Q: The target is divalent cation tolerance protein from Alphaproteobacteria: MTHAFADGELVTVYVTAESEDVATHIATSLVRDGLIACANVNTGTRSVYKWDGLLQLDNEVTVFMKTSRAKMPAVIERIEKMHSYETPCITVSPIIGGSQPYLEWVAKSVEGDPVPLDDGSDPMSELD

The starting nanobody is: EVQLVESGGGLVQAGGSLRLSCVASGIDVSDYELAWYRQPPGNERDWVATIIGSLTLYADSVKGRFTVSRDNAKNTLYLQMNSLEPEDTATYYCWDTTNDIWGQGTLVTVSS

The two are predicted to dock like this:
């Protein structure tokens, strides 16, 4: 058994948001700036919790992000700034294993400088 | 040096329209994610709209009423605000998320 990464050297960041557009606003900023490798935005989440003594039922969006432990403080700070005034749900879980090529891709994706913004309508001229 | 300067705020009656401008210097608006935020009186700053590449995103409270756009030749970000409501009263800011630079803000007051 070989690991390229110590437990928790890479992490999953879990965030909830009120809408897909809020989640996408946050995710695109973090990916563009090399703070996370990727985000999975999932709609259709029913959230159940108590607030001020009353049971709450909300529809939310969940976001799973992958990044390094080294980037974790910067990621949390950016999300808190981009989520305006509420205490956003942000939790971080250690990655203790996974597909080695995928974990290597995650680590590489957050080591570099931010990728310059190209017009999102222009295809990359990249072929495999 | 990066600077963002908002303008176009003012007093408007409910149902009215305004167009806000954010003139950038030191960056090209085509190369950066720029966002509109607003701070209602006595409240925290709320996200309004973002443009990144060809993607535009909106807070639920403004969808269908507000449109974010840019003019690369003038290095300017716009926020077209239609069907304004008193709850839209706030100081509106533009933000360069990458460089963490805010404008000074422009006040919009919507009277009933």
């Amino acid at each position: 058994m070989t690991h390229a990464f110590a437990d928790g050297e890479l992490v999953t960041v879990y965030v909830t948001a009120e809408s897909e557009d809020v989640a996408t606003h946050i995710a695109t900023s973090l990916v563009r700036d090399g703070l996370i490798a990727c985000a999975n935005v999932n709609t259709g989440t029913r959230s159940v919790y108590k607030w001020d003594g009353l049971l709450q039922l909300d529809n939310e969006v969940t976001v799973f992000m992958k990044t390094s432990r080294a980037k974790m403080p910067a990621v949390i700070e950016r999300i808190e700034k981009m989520h305006s005034y509420e205490t956003p749900c942000i939790t971080v879980s250690p990655i203790i294993g996974g597909s080695q090529p995928y974990l290597e891709w995650v680590a590489k994706s957050v080591e570099g400088d931010p990728v310059p913004l190209d017009d999102g309508s222009d295809p990359m001229s990249e072929l495999d | 040096e990066v600077q963002l300067v908002e303008s176009g705020g003012g007093l408007v009656q409910a149902g009215g329209s305004l167009r806000l401008s954010c003139v950038a210097s030191g960056i090209d608006v085509s190369d950066y994610e720029l966002a509109w935020y607003r701070q209602p009186p006595g409240n925290e700053r709320d996200w309004v709209a973002t443009i990144i590449g060809s993607l535009t995103l909106y807070a639920d409270s403004v969808k269908g009423r507000f449109t974010v756009s840019r003019d690369n030749a003038k290095n300017t970000l716009y926020l077209q605000m239609n069907s304004l409501e008193p709850e839209d009263t706030a100081t509106y800011y533009c933000w360069d998320t990458t460089n963490d630079i805010w404008g000074q803000g422009t006040l919009v007051t919507v009277s009933s």

A: Every structure and every effect on binding here is a computed prediction, not a measurement.

Q: Numbering each chain sequentially, what does the binder mutation T50→Q in CDR2 do?

A: Predicted binding is reduced. Like threonine, glutamine hydrogen-bonds to target H25 and rests against it, but the binder's framework Y37 loses its hydrogen bond to the backbone of target M82. The longer side chain may disturb the fit nearby.

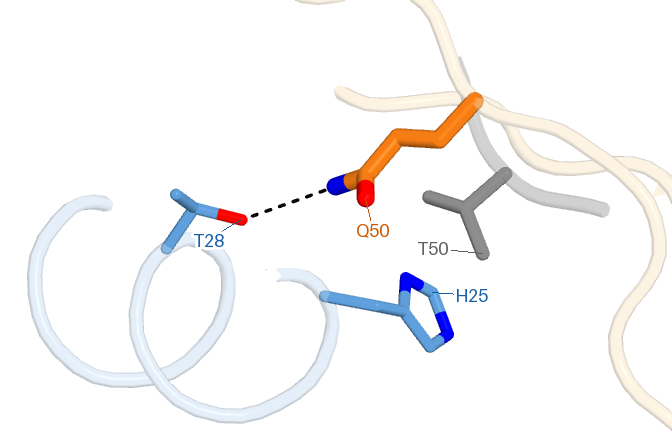
T50→Q beside target H25 and T28, with the old side chain gray, the new one orange and target residues blue. Throughout, dashed lines are the polar contacts of just the one model drawn; the text goes by what most predictions agree on, which may be fewer bonds.

Q: What about T98→D in CDR3?

A: The modelled interface deteriorates sharply. Threonine hydrogen-bonds to target R32 and D33 and lies against the latter, whereas the aspartate variant cannot be placed reliably on the target. Repulsion from the negative charge of target D33 is a plausible cause.

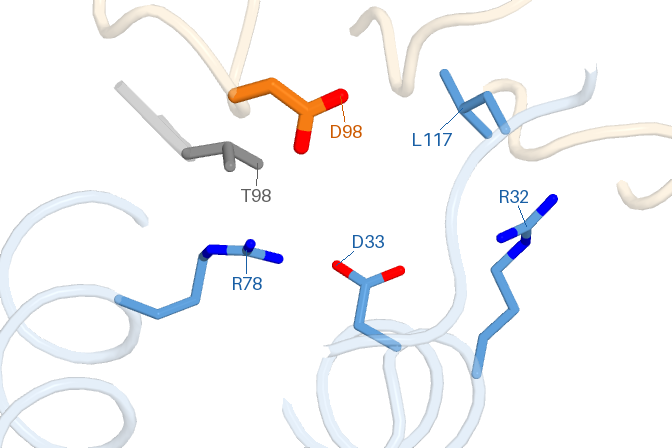
T98→D with target R32, D33, R78 and L117.

Q: How do S30→I in CDR1 and I52→K in CDR2 fare together?

A: Predicted binding is greatly reduced. Binder S30 has no stable contact, while I52 sits against target T28, R32 and L117. With both replaced, no dependable binding arrangement emerges. Lysine could be repelled by R32, but the mutations share the result, so neither can be singled out.

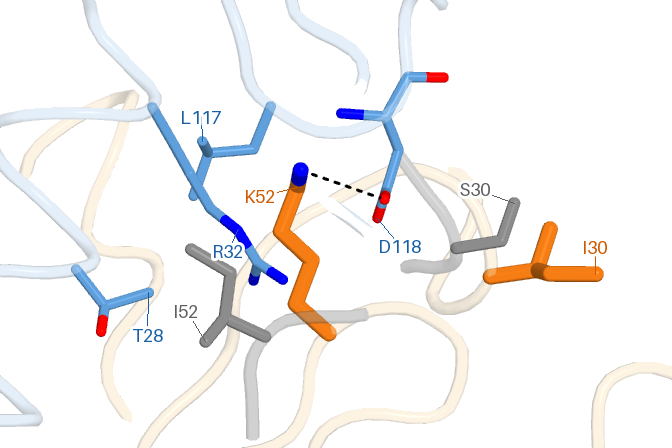
I52→K and S30→I with target T28, R32, L117 and D118.

Q: And S30→G with E33→D, both in CDR1?

A: The modelled interface improves, and this variant becomes the reference. Binder E33 lies against target S29 and hydrogen-bonds to its backbone. The shorter aspartate instead meets target R32 in a salt bridge, while binder I52 loses touch with that arginine. Position 30 has no lasting contact either way. The charge pairing may help, though glycine could also contribute by changing how the loop bends.

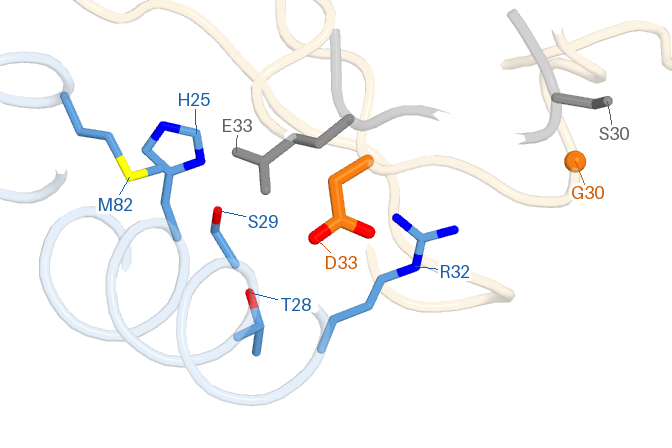
E33→D and S30→G with target H25, T28, S29, R32 and M82.

Q: What happens when that binder aspartate changes again, D33→Q?

A: Predicted binding is improved, making this the new reference, with G30 retained. Glutamine gives up the salt bridge but hydrogen-bonds to target H25 and T28 and to the backbone of H25 and S29, nestling against T28 and S29. Binder I52 also regains target R32, and binder T97 settles against target M82. An amide both donates and accepts hydrogen bonds, which probably suits this polar stretch of helix better than an acid does.

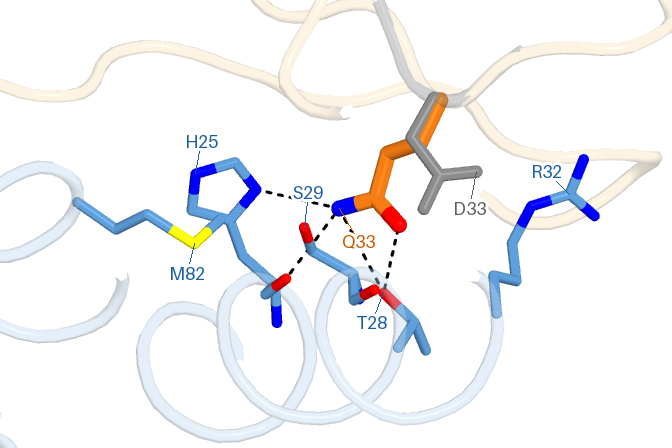
D33→Q with target H25, T28, S29, R32 and M82, the old binder overlaid on the new pose.

Q: Next door in CDR1, what does Y32→S do?

A: It leaves predicted binding essentially unchanged, so the reference keeps tyrosine. Either side chain only grazes target R32, suggesting that the ring adds little directly. Elsewhere, binder E44 comes near the similarly charged target E86, at no evident overall cost.

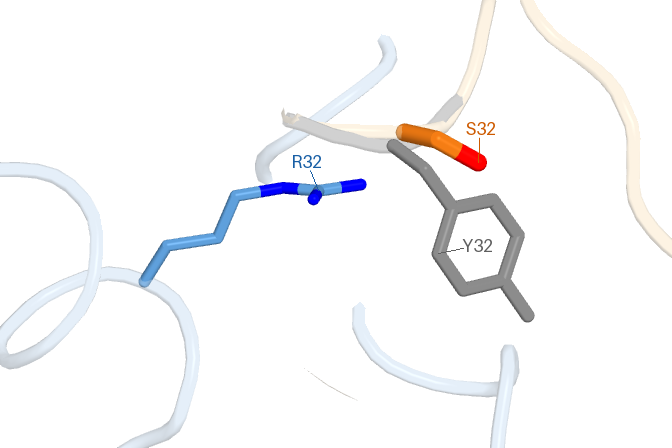
Y32→S near target R32, with the old binder overlaid on the new pose.

Q: And Y32→G?

A: Here the modelled interface deteriorates. The faint contact with target R32 persists, but neighboring binder Q33 loses its hydrogen bond to the target H25 side chain and its fit against T28. Binder T97 also parts from target M82. Since serine is tolerated, the likely problem is glycine's backbone flexibility, which could leave Q33 less well positioned.

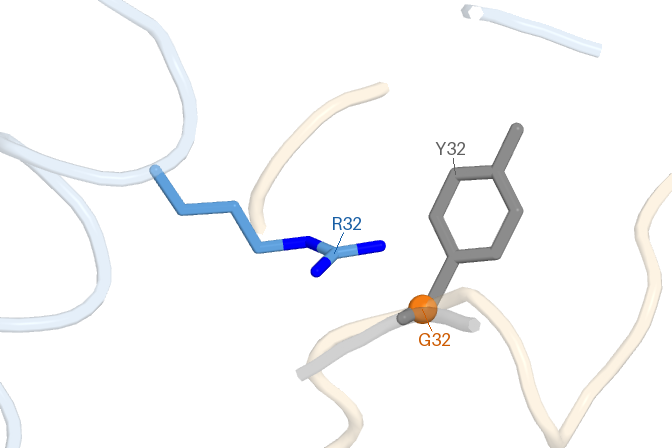
Y32→G near target R32.

Q: What comes of pairing T97→F and T98→K in CDR3?

A: A large reduction in predicted binding. Phenylalanine keeps T97's backbone hydrogen bond to target R78 and its contact with M82, and lies against H25 and S29, but it sacrifices the hydrogen bond to S29. Lysine still touches target D33, without threonine's hydrogen bond or a salt bridge to replace it.

Binder Q33 also loses its hydrogen bonds to target H25 and T28, and binder E44 approaches the like charge of target E86. The ring may crowd Q33's site, although the effects of the two mutations cannot be separated.

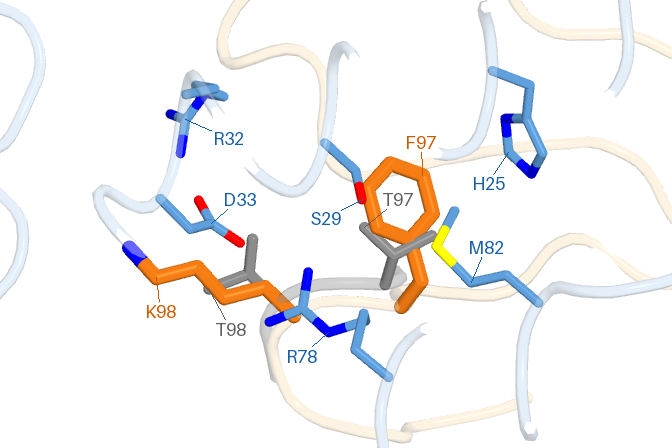
T97→F and T98→K with target H25, S29, R32, D33, R78 and M82, the old binder overlaid on the new pose.

Q: How does Y58→R in CDR2 compare with the reference?

A: Predicted binding is about the same, and the mutation is not kept. Binder position 58 hydrogen-bonds to target D21 through its backbone, which arginine does equally well without adding a salt bridge. Binder I52 slips off target R32, apparently with little consequence.

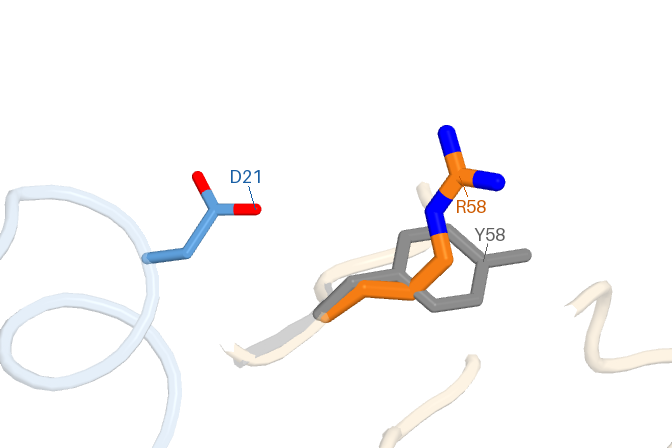
Y58→R beside target D21, with the old binder overlaid on the new pose.

Q: What is the effect of I52→V?

A: The modelled interface improves, and valine joins G30 and Q33 in the reference. Both isoleucine and valine lean on target R32, so the contacts do not explain the gain. Perhaps the smaller branched side chain fits more easily beside the arginine.

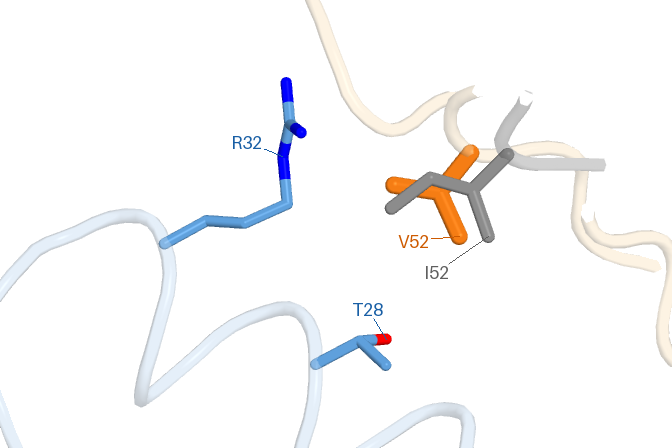
I52→V with target T28 and R32.

Q: What about W95→D together with D100→E in CDR3?

A: Predicted binding is strongly reduced. In the reference, W95 covers target K81 and M82, while D100 lies against K81 and forms a salt bridge with it. Neither replacement holds a steady contact, and the binder shifts. Its W47 gains a hydrogen bond to target H25, but its D31 loses a backbone hydrogen bond to target R32, and Q33 no longer bonds to H25. Swapping an aromatic surface for a small acid could be responsible, as could lengthening the salt-bridge partner.

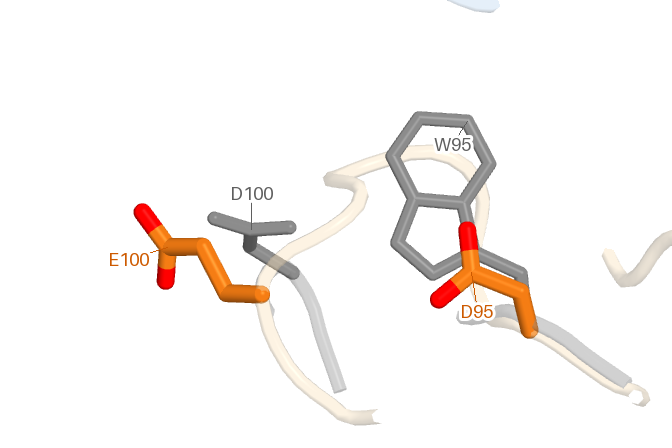
W95→D and D100→E, with the old binder overlaid on the new pose and no target residue close enough to draw.

Q: How does L57→T in CDR2 turn out?

A: The modelled interface deteriorates markedly. Leucine spans target D21, T24 and H25, whereas threonine reaches only D21 and T24. Binder Y37 also loses its hydrogen bond to the target M82 backbone. A new hydrogen bond from binder W47 to H25 and a contact between binder V52 and target T28 do not compensate. Leucine's longer nonpolar reach toward the histidine seems important.

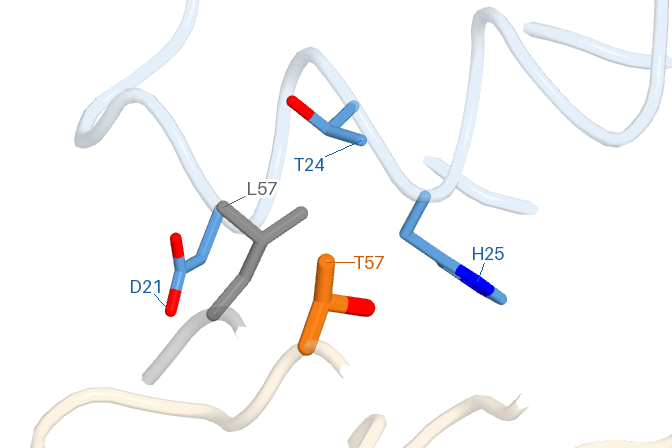
L57→T with target D21, T24 and H25.

Q: What does T98→S do?

A: Predicted binding is effectively unchanged, and threonine stays. Serine preserves the hydrogen bond to target D33, though the snug contact with that residue goes and the binder shifts position. This suggests that the hydroxyl matters more than threonine's methyl group.

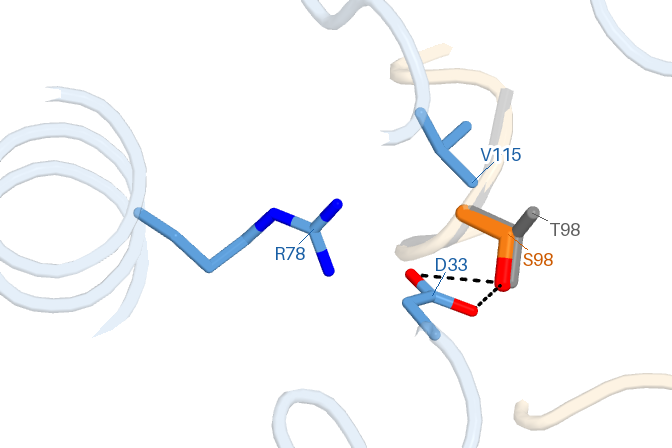
T98→S with target D33, R78 and V115, the old binder overlaid on the new pose.

Q: And W95→Y by itself?

A: The modelled interface neither improves nor deteriorates appreciably, so the reference keeps tryptophan. Tyrosine only brushes target K81 and M82, where tryptophan rests firmly against them. A smaller aromatic ring appears sufficient, and close contact here may not be essential.

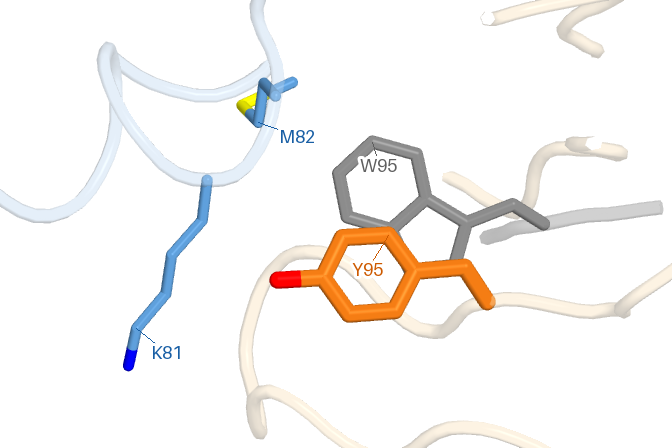
W95→Y with target K81 and M82.

Q: What follows from Y58→F?

A: Predicted binding holds steady, and the reference stays as it is. Removing the hydroxyl leaves the binder's backbone hydrogen bond to target D21 intact. As with arginine, this fits a position that works through its main chain.

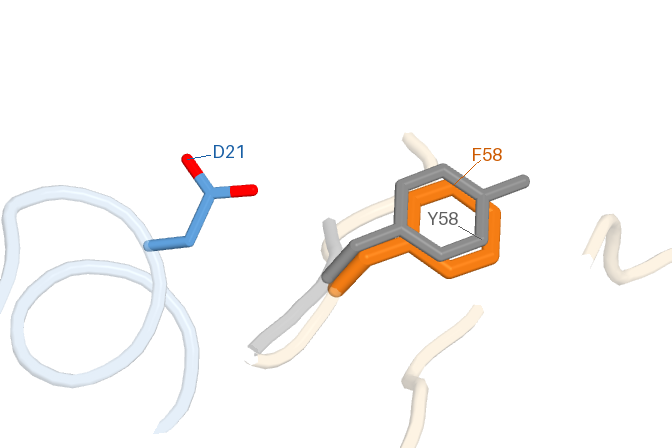
Y58→F beside target D21.

Q: How about L57→G combined with T98→V?

A: Predicted binding is severely reduced, with no trustworthy placement of the binder. Glycine removes the side chain that lies across target D21, T24 and H25. Valine has threonine's shape but lacks the hydroxyl that bonds to target D33. Both losses are plausible causes, and this variant cannot distinguish them.

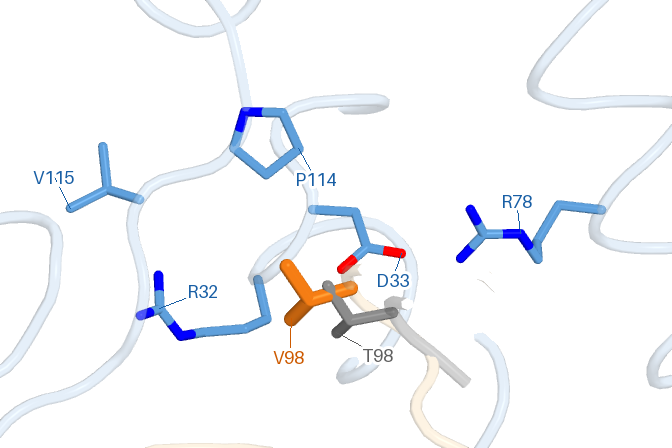
T98→V with target R32, D33, R78, P114 and V115.

Q: And Q33→L with T50→Y?

A: The modelled interface deteriorates drastically, and neither mutation is kept. In the reference, binder Q33 hydrogen-bonds to target H25, T28 and S29, and binder T50 bonds to and touches H25. The variant has no reliable pose. Leucine's side chain cannot make those bonds and tyrosine may be too bulky, but their separate effects are unknown.

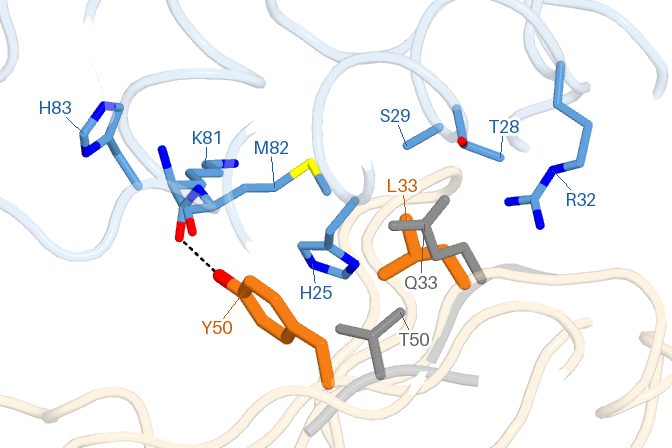
Q33→L and T50→Y with target H25, T28, S29, R32, K81, M82 and H83.

Q: Which design is best overall?

A: The reference carrying S30→G, E33→Q and I52→V. Its predicted binding is greatly improved over the start, and its interface is modelled with confidence.

Its sequence is: EVQLVESGGGLVQAGGSLRLSCVASGIDVGDYQLAWYRQPPGNERDWVATIVGSLTLYADSVKGRFTVSRDNAKNTLYLQMNSLEPEDTATYYCWDTTNDIWGQGTLVTVSS

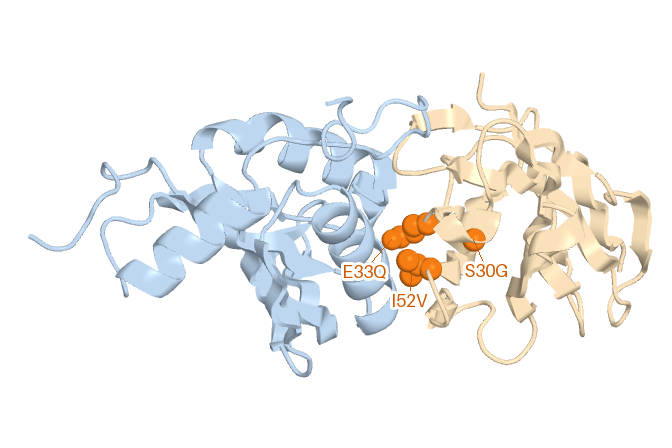
The final complex, with the target pale blue, the binder pale orange and side chains that differ from the start as orange spheres.

Q: What does this target want from a binder?

A: The predictions favor a close fit around target H25 and its helix. At binder position 33, glutamine does best among the residues tried, bonding to H25, T28 and S29. A compact threonine at 50 and leucine at 57 join framework Y37 and W47 around the histidine, while valine at 52 is preferred to isoleucine beside target R32. At target D21, the binder supplies a salt bridge from K63 and a backbone hydrogen bond from position 58, whose side chain can vary.

In CDR3, the predictions favor a small hydroxyl side chain at 98 for target D33 and accept tryptophan or tyrosine at 95 near target K81 and M82. Binder T97, bonding to target S29 and R78, and binder D100, paired with K81, look worth preserving, though each is changed only alongside another mutation.

They argue against aspartate at binder position 98, glutamine at 50, threonine in place of L57 and glycine at 32. With less certainty, they also disfavor lysine at 52 and bulky rings at 50 or 97, which appear only in paired mutations.